# Mutating a minibinder against TonB

The target is protein TonB.

Target sequence: MKYFVLFFVFVLAGCSSTHIDTSSNIIYVNTETDSPAKWVVKIEPKYPTDAFEQSIEGYLKFRAVINHRGALENIEVIESSPKGVFEFEGLRALKFWRFKPALLNGKLVKVEYQDKLVWKLNN

Starting minibinder sequence: NEEEEEEEEMERIANKVAEEVKNKSDKVQDAFAEILDDVFPGGSDDTKLEKIRKFKKRLKKVMKMGDFSEELREDVRQFISQ

Every structure and every verdict on binding here comes from computation, not from experiment.

## N15E and D37Y

In the starting design, our first reference, Asn15 in helix 1 hydrogen-bonds to the backbone of TonB's Val40 and Lys42 and rests against Val41 between them. Binder Asp37, in helix 2, forms a salt bridge with TonB's Arg98 and uses its own backbone to bond to TonB's Arg69. With both mutated, predicted binding is weaker.

Glu15 only grazes the target, while Tyr37 lies against Arg69 and hydrogen-bonds to it but cannot replace the salt bridge. Binder Phe40 also loses TonB's Val41. Each mutation gives up a specific polar interaction, so either could be responsible.

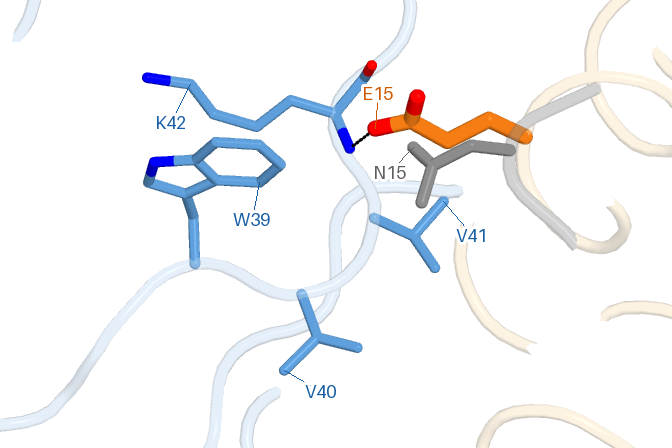
N15E beside TonB's Trp39, Val40, Val41 and Lys42, with the old side chain in gray, the new one in orange and target residues in blue. Throughout, dashed lines are the polar contacts of just the one model drawn; the discussion ignores those that don't recur across predictions.

## G42S

Binder Gly42 sits in the loop after helix 2, at the edge of contact with TonB's His68, Arg69, Pro101 and Leu108. A serine here is computed to be unfavorable.

Ser42 finds no lasting partner, and helix 2 loses Asp30's salt bridge to TonB's Lys95, along with the backbone bonds from Ala33 and Asp37 to TonB's Arg98 and Arg69. The loop may need a backbone shape that comes most easily to glycine.

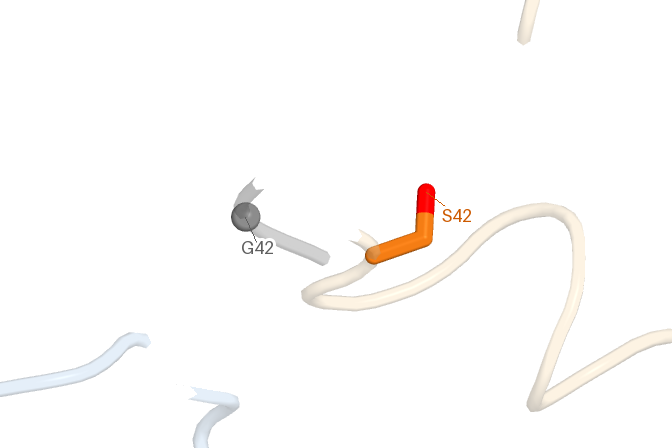
G42S, with the old binder superimposed on the new pose and no TonB residue near enough to draw.

## D37Y and P41W

This variant replaces binder Asp37, the partner of TonB's Arg69 and Arg98, and loop residue Pro41, which lies against TonB's Arg69, Gly70 and Pro101. By the model, it is far less likely to bind.

No reliable placement on TonB emerges, so there are no new contacts to read. Two large aromatics might crowd the site just as a salt bridge is removed, but their effects cannot be separated.

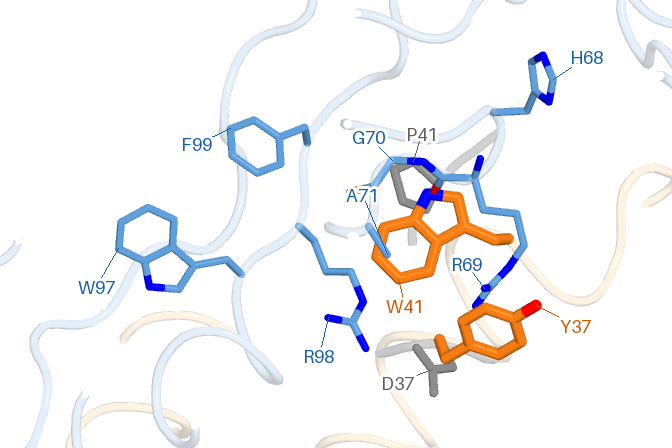
P41W and D37Y overlaid on the reference pose, near TonB residues including Arg69, Gly70 and Arg98.

## D26W and G43L

Asp26, in the binder's helix 2, pairs with the charge of TonB's Arg92, and binder Gly43 in the loop just brushes TonB's Leu108. The predicted effect of mutating both is strongly negative.

Again the model cannot dock the binder with confidence. Losing the salt bridge or restricting the loop could each do harm, though neither is tested alone.

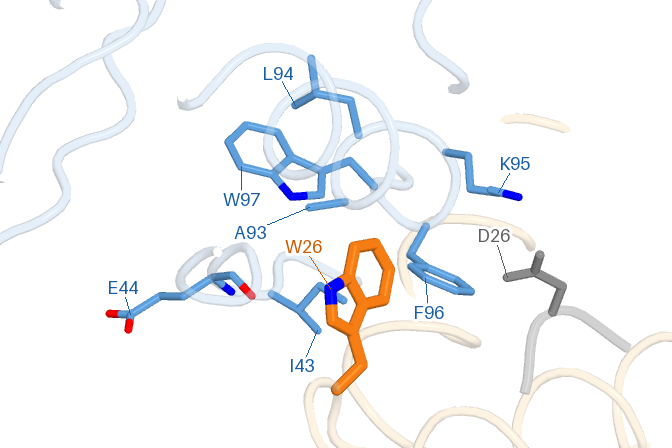
D26W placed on the reference pose, with nearby TonB residues including Ile43, Glu44, Lys95 and Phe96.

## P41D

Here only binder Pro41 changes, exchanging the ring that touches TonB's Arg69, Gly70 and Pro101 for a short acid. Predicted binding is stronger, and this variant becomes the reference.

Asp41 stays against Arg69 and adds a salt bridge to it, while binder Gly42 gains a backbone-to-backbone hydrogen bond with the same arginine. Matching that positive charge seems worth more than the proline contacts given up.

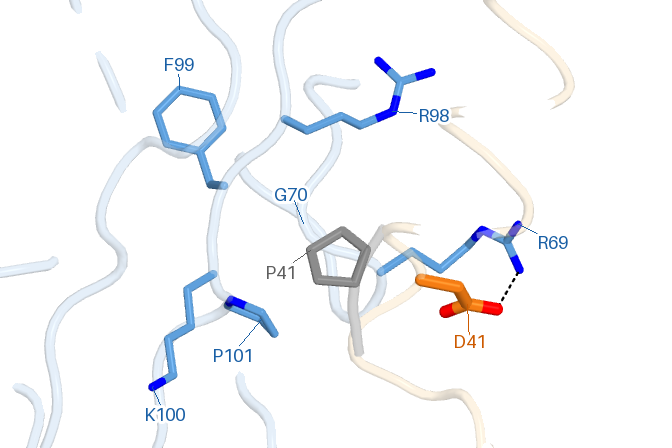
P41D among TonB's Arg69, Gly70 and Arg98 through Pro101.

## I35L

Ile35 belongs to the binder's helix 2 but has no consistent contact with TonB. Leucine is computed to be favorable, and it is carried forward with P41D.

Leu35 does not engage the target either, so contacts do not explain the gain. Leucine generally suits a helix better than β-branched isoleucine and might steady this one.

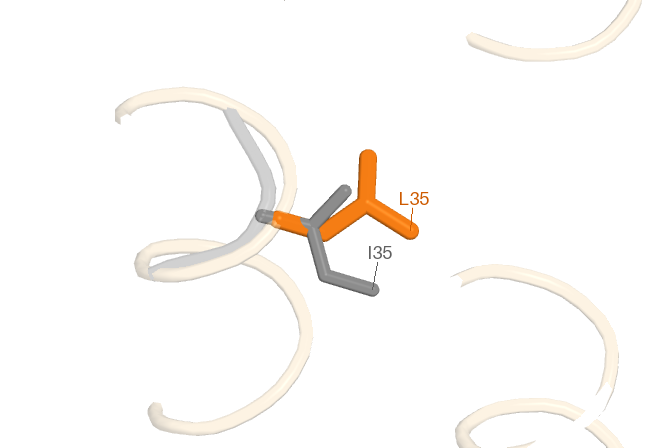
I35L, with no TonB residue close enough to show.

## I52V

Binder Ile52, in helix 3, also lacks a regular partner on TonB. Shortening it to valine leaves predicted binding about the same, and the reference keeps isoleucine.

Val52 likewise stays out of the interface, which is probably why one carbon fewer matters little.

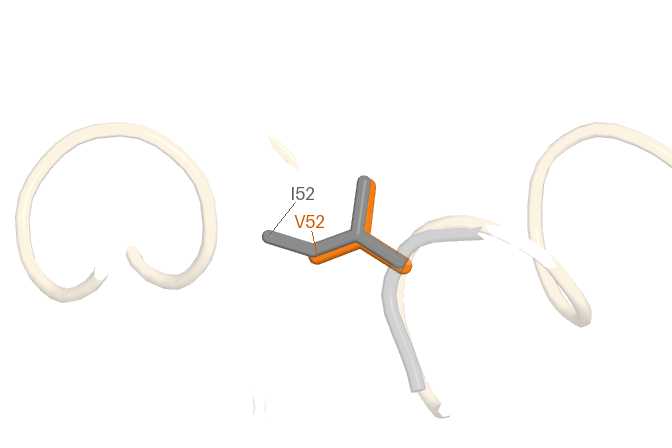
I52V, with no target residue within drawing range.

## L36I

Leu36 projects from the binder's helix 2 onto TonB's Phe96 and Arg98. The isoleucine variant is less likely to bind, by the model.

Ile36 keeps Arg98 and reaches TonB's Val41, but lets go of Phe96. Binder Glu19 also ends up near the like charge of TonB's Glu44. Branching closer to the backbone probably makes a poorer fit to the aromatic ring, and the repulsion may add to the cost.

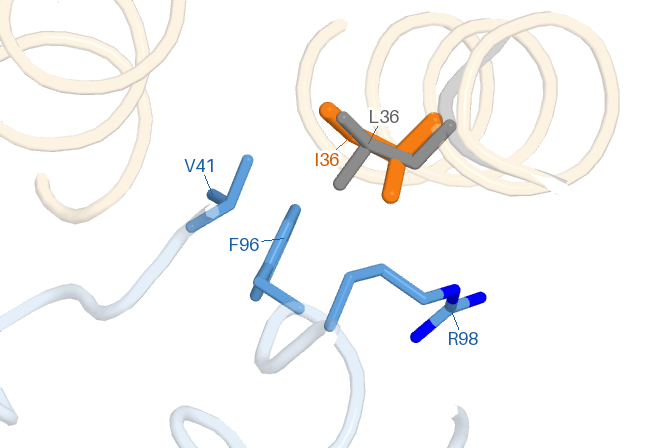
L36I alongside TonB's Val41, Phe96 and Arg98.

## E11Y

Binder Glu11, in helix 1, leans on TonB's Val40. The predicted effect of tyrosine is roughly neutral, and it is not kept.

Tyr11 retains Val40 and extends to TonB's Lys100. The added contact may be too peripheral to contribute much.

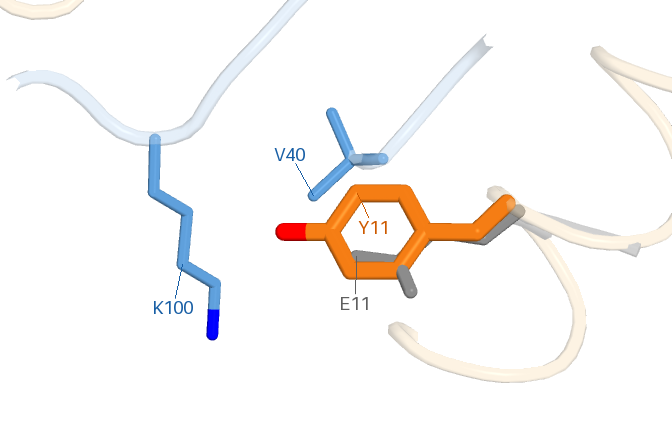
E11Y with TonB's Val40 and Lys100.

## D41G

This mutation removes the side chain of binder Asp41, which lies along TonB's Arg69 and forms a salt bridge with it. Predicted binding is much weaker.

Gly41 scarcely reaches Arg69, binder Asp37 and Gly42 lose their backbone bonds to that arginine, and binder Phe40 comes off TonB's Arg98. New contacts from binder Asn23, Ala33 and Gly42 to TonB's Lys46, Arg98 and His68, respectively, do not compensate. The aspartate appears to help hold the whole loop in position.

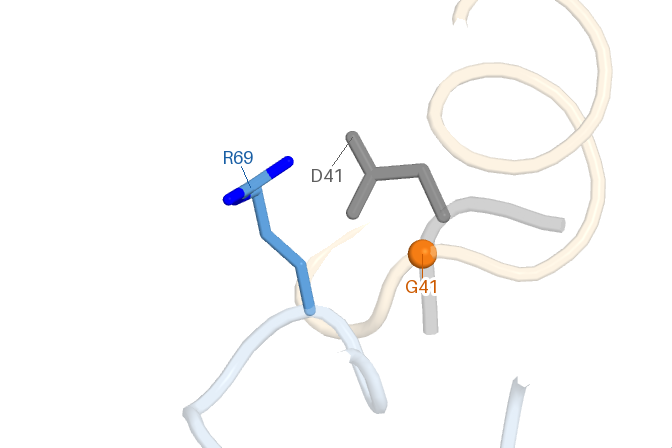
D41G next to TonB's Arg69.

## F32I

Phe32, in the binder's helix 2, meets another aromatic residue in TonB's Phe96. Isoleucine is computed to be highly unfavorable.

Ile32 still touches Phe96, but binder Lys22 slips off TonB's Ile43, and binder Asp37 and Gly42 lose their backbone bonds to TonB's Arg69. Gly42 bonds to TonB's His68 instead, and binder Ala33 to TonB's Arg98. Such scattered changes suggest that the broad ring helps set how the entire binder sits.

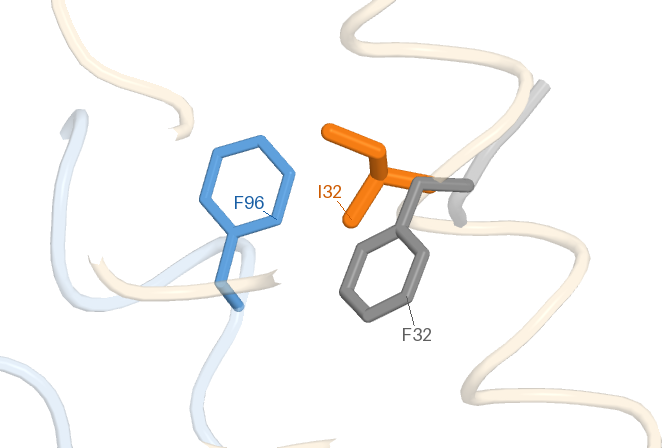
F32I against TonB's Phe96, with the old binder superimposed on the new pose.

## Q29M

One helical turn earlier, binder Gln29 also rests on TonB's Phe96. With methionine there, the predicted effect is negative.

Met29 touches both Phe96 and TonB's Arg92, and binder Leu36 picks up TonB's Val41, but binder Val21 loses Phe96. The methionine may disturb the way several side chains share that ring.

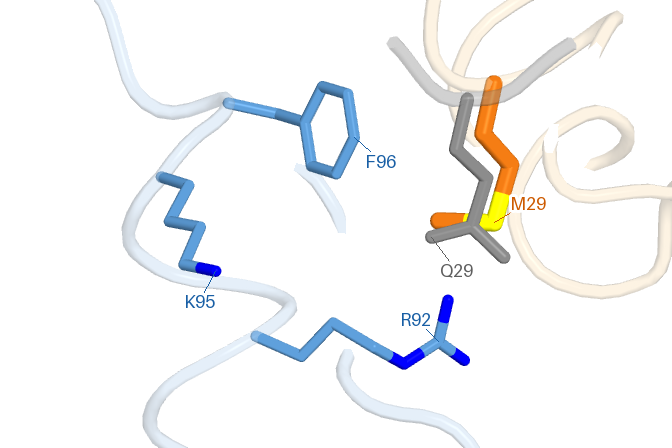
Q29M near TonB's Arg92, Lys95 and Phe96.

## E19D and D41R

Binder Glu19, in helix 1, only skims TonB's Ile43 and Glu44, whereas binder Asp41 holds the salt bridge to TonB's Arg69. The model makes this double variant much less likely to bind.

Asp19 has marginal contact with Ile43, as does Arg41 with Arg69. Binder Asp37 gains a salt bridge to Arg69, but both it and binder Gly42 lose their backbone bonds there. TonB's Arg98 loses binder Phe40 and gains a bond to the backbone of binder Ala33. Repulsion between Arg41 and Arg69 is plausible, although E19D may contribute too.

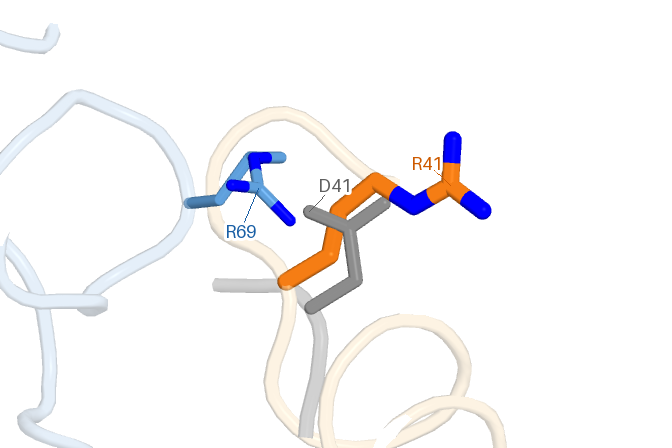
D41R with TonB's Arg69.

## D41L

Binder Asp41, the charged partner of TonB's Arg69, now becomes a nonpolar residue of similar shape. Predicted binding is far weaker.

Leu41 still lies against Arg69, but without a salt bridge. Binder Asp37 loses its backbone bond to Arg69 and binder Phe40 leaves TonB's Arg98, which bonds to binder Ala33. Together with D41G, this suggests that filling the space is no substitute for the carboxylate.

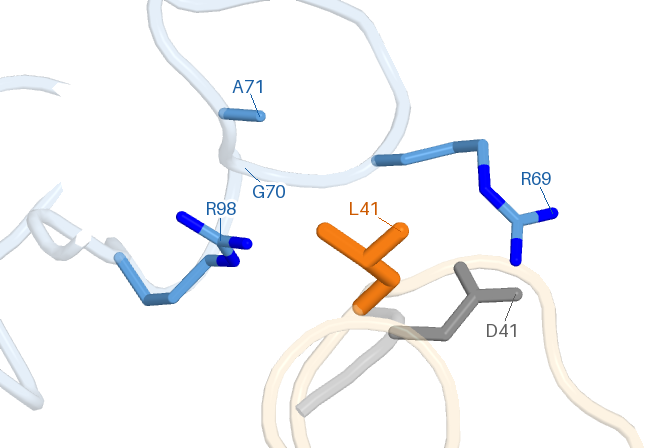
D41L beside TonB's Arg69, Gly70, Ala71 and Arg98.

## E19R and A33V

Binder Glu19 has only glancing contact with TonB's Ile43 and Glu44, and binder Ala33, in helix 2, touches TonB's Phe96. The pair of mutations is computed to be favorable, and both join P41D and I35L in the reference.

Val33 covers TonB's Lys95 as well as Phe96, while Arg19 merely brushes Ile43. Valine may add useful nonpolar surface, and arginine removes a negative charge near Glu44. Neither is tried alone, so the gain belongs to the pair.

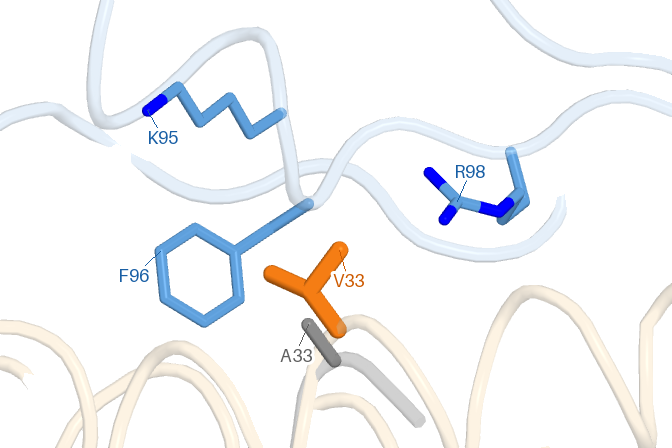
A33V with TonB's Lys95, Phe96 and Arg98.

## E11Y alongside Arg19 and Val33

In the updated reference, binder Glu11 still rests on TonB's Val40. With tyrosine, the binder is about as likely to bind as before, by the model, and glutamate stays.

Tyr11 again spans TonB's Val40 and Lys100. The same result in two backgrounds suggests that reaching this lysine brings little net benefit.

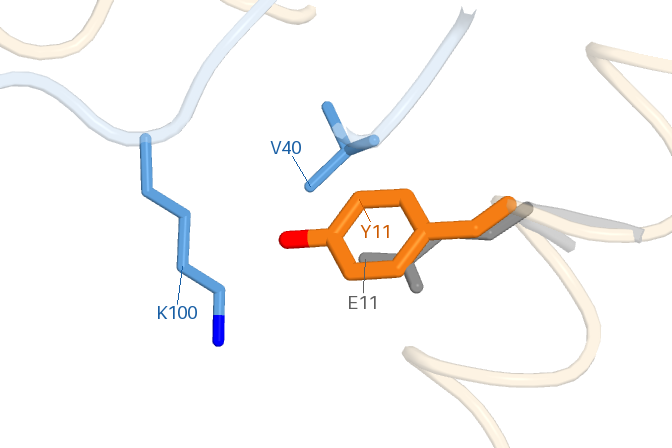
E11Y in the updated binder, beside TonB's Val40 and Lys100.

## Q82N

Gln82, the binder's C-terminal residue, has no stable contact with TonB. Predicted binding is essentially unchanged with asparagine, which is not adopted.

Asn82 is equally uninvolved. Binder Lys22 gains a contact with TonB's Lys46, with no evident link to the mutation.

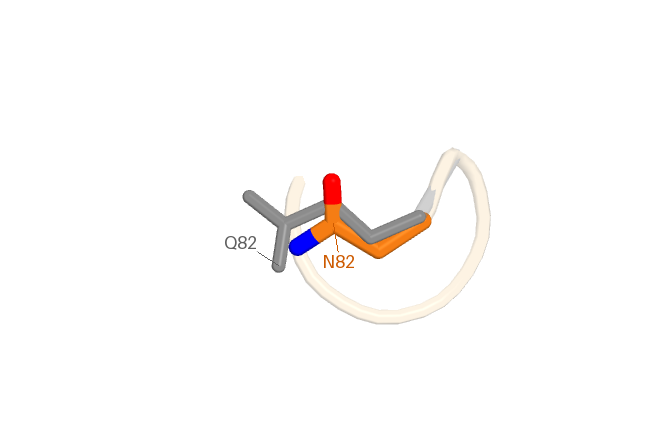
Q82N, with no TonB residue near enough to appear.

## What TonB wants from a binder

The best design carries E19R, A33V, I35L and P41D. Its interface is modelled with confidence, and its predicted binding is much stronger than that of the starting design.

Final sequence: NEEEEEEEEMERIANKVAREVKNKSDKVQDAFVELLDDVFDGGSDDTKLEKIRKFKKRLKKVMKMGDFSEELREDVRQFISQ

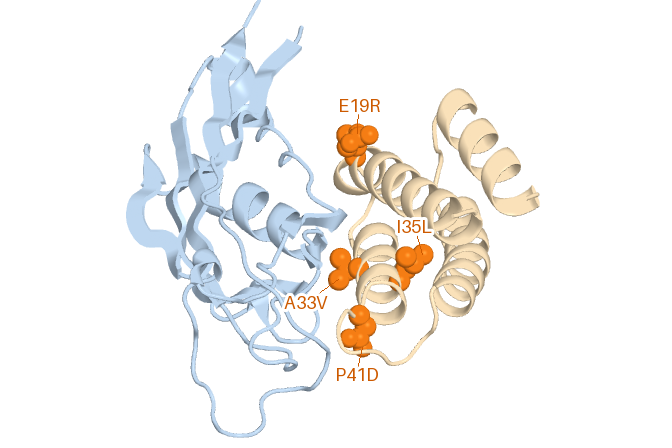
The whole final complex, with TonB in pale blue, the binder in pale orange and side chains that differ from the start as orange spheres.

The predictions favor a closely fitted, mostly nonpolar cluster around TonB's Phe96, built from binder Val21, Gln29, Phe32, Val33 and Leu36. Shape appears to matter: phenylalanine at 32 and leucine at 36 are preferred to isoleucine, and glutamine at 29 to methionine. Valine at 33 is supported only in combination with arginine at 19.

They also favor acids facing TonB's arginines, with binder Asp37 paired to Arg98 and binder Asp41 to Arg69. In the binder's loop, Phe40 covers TonB's Val40, Val41 and Arg98, and Gly42 supplies a backbone bond to Arg69. On helix 1, binder Asn15 and Lys22 offer hydrogen bonds to TonB's backbone at Val40, Lys42 and Glu44, though neither is tested alone. Leucine is preferred at binder position 35 even without a steady target contact.

The model disfavors replacing binder Asp41 with glycine or leucine, or Gly42 with serine. It also disfavors the double mutations that put arginine at 41 or trade the acids at 26 or 37 for bulky aromatics. Extra reach from position 11 brings no computed gain, so the predictions put the fit around Phe96 and the pairing with Arg69 and Arg98 first.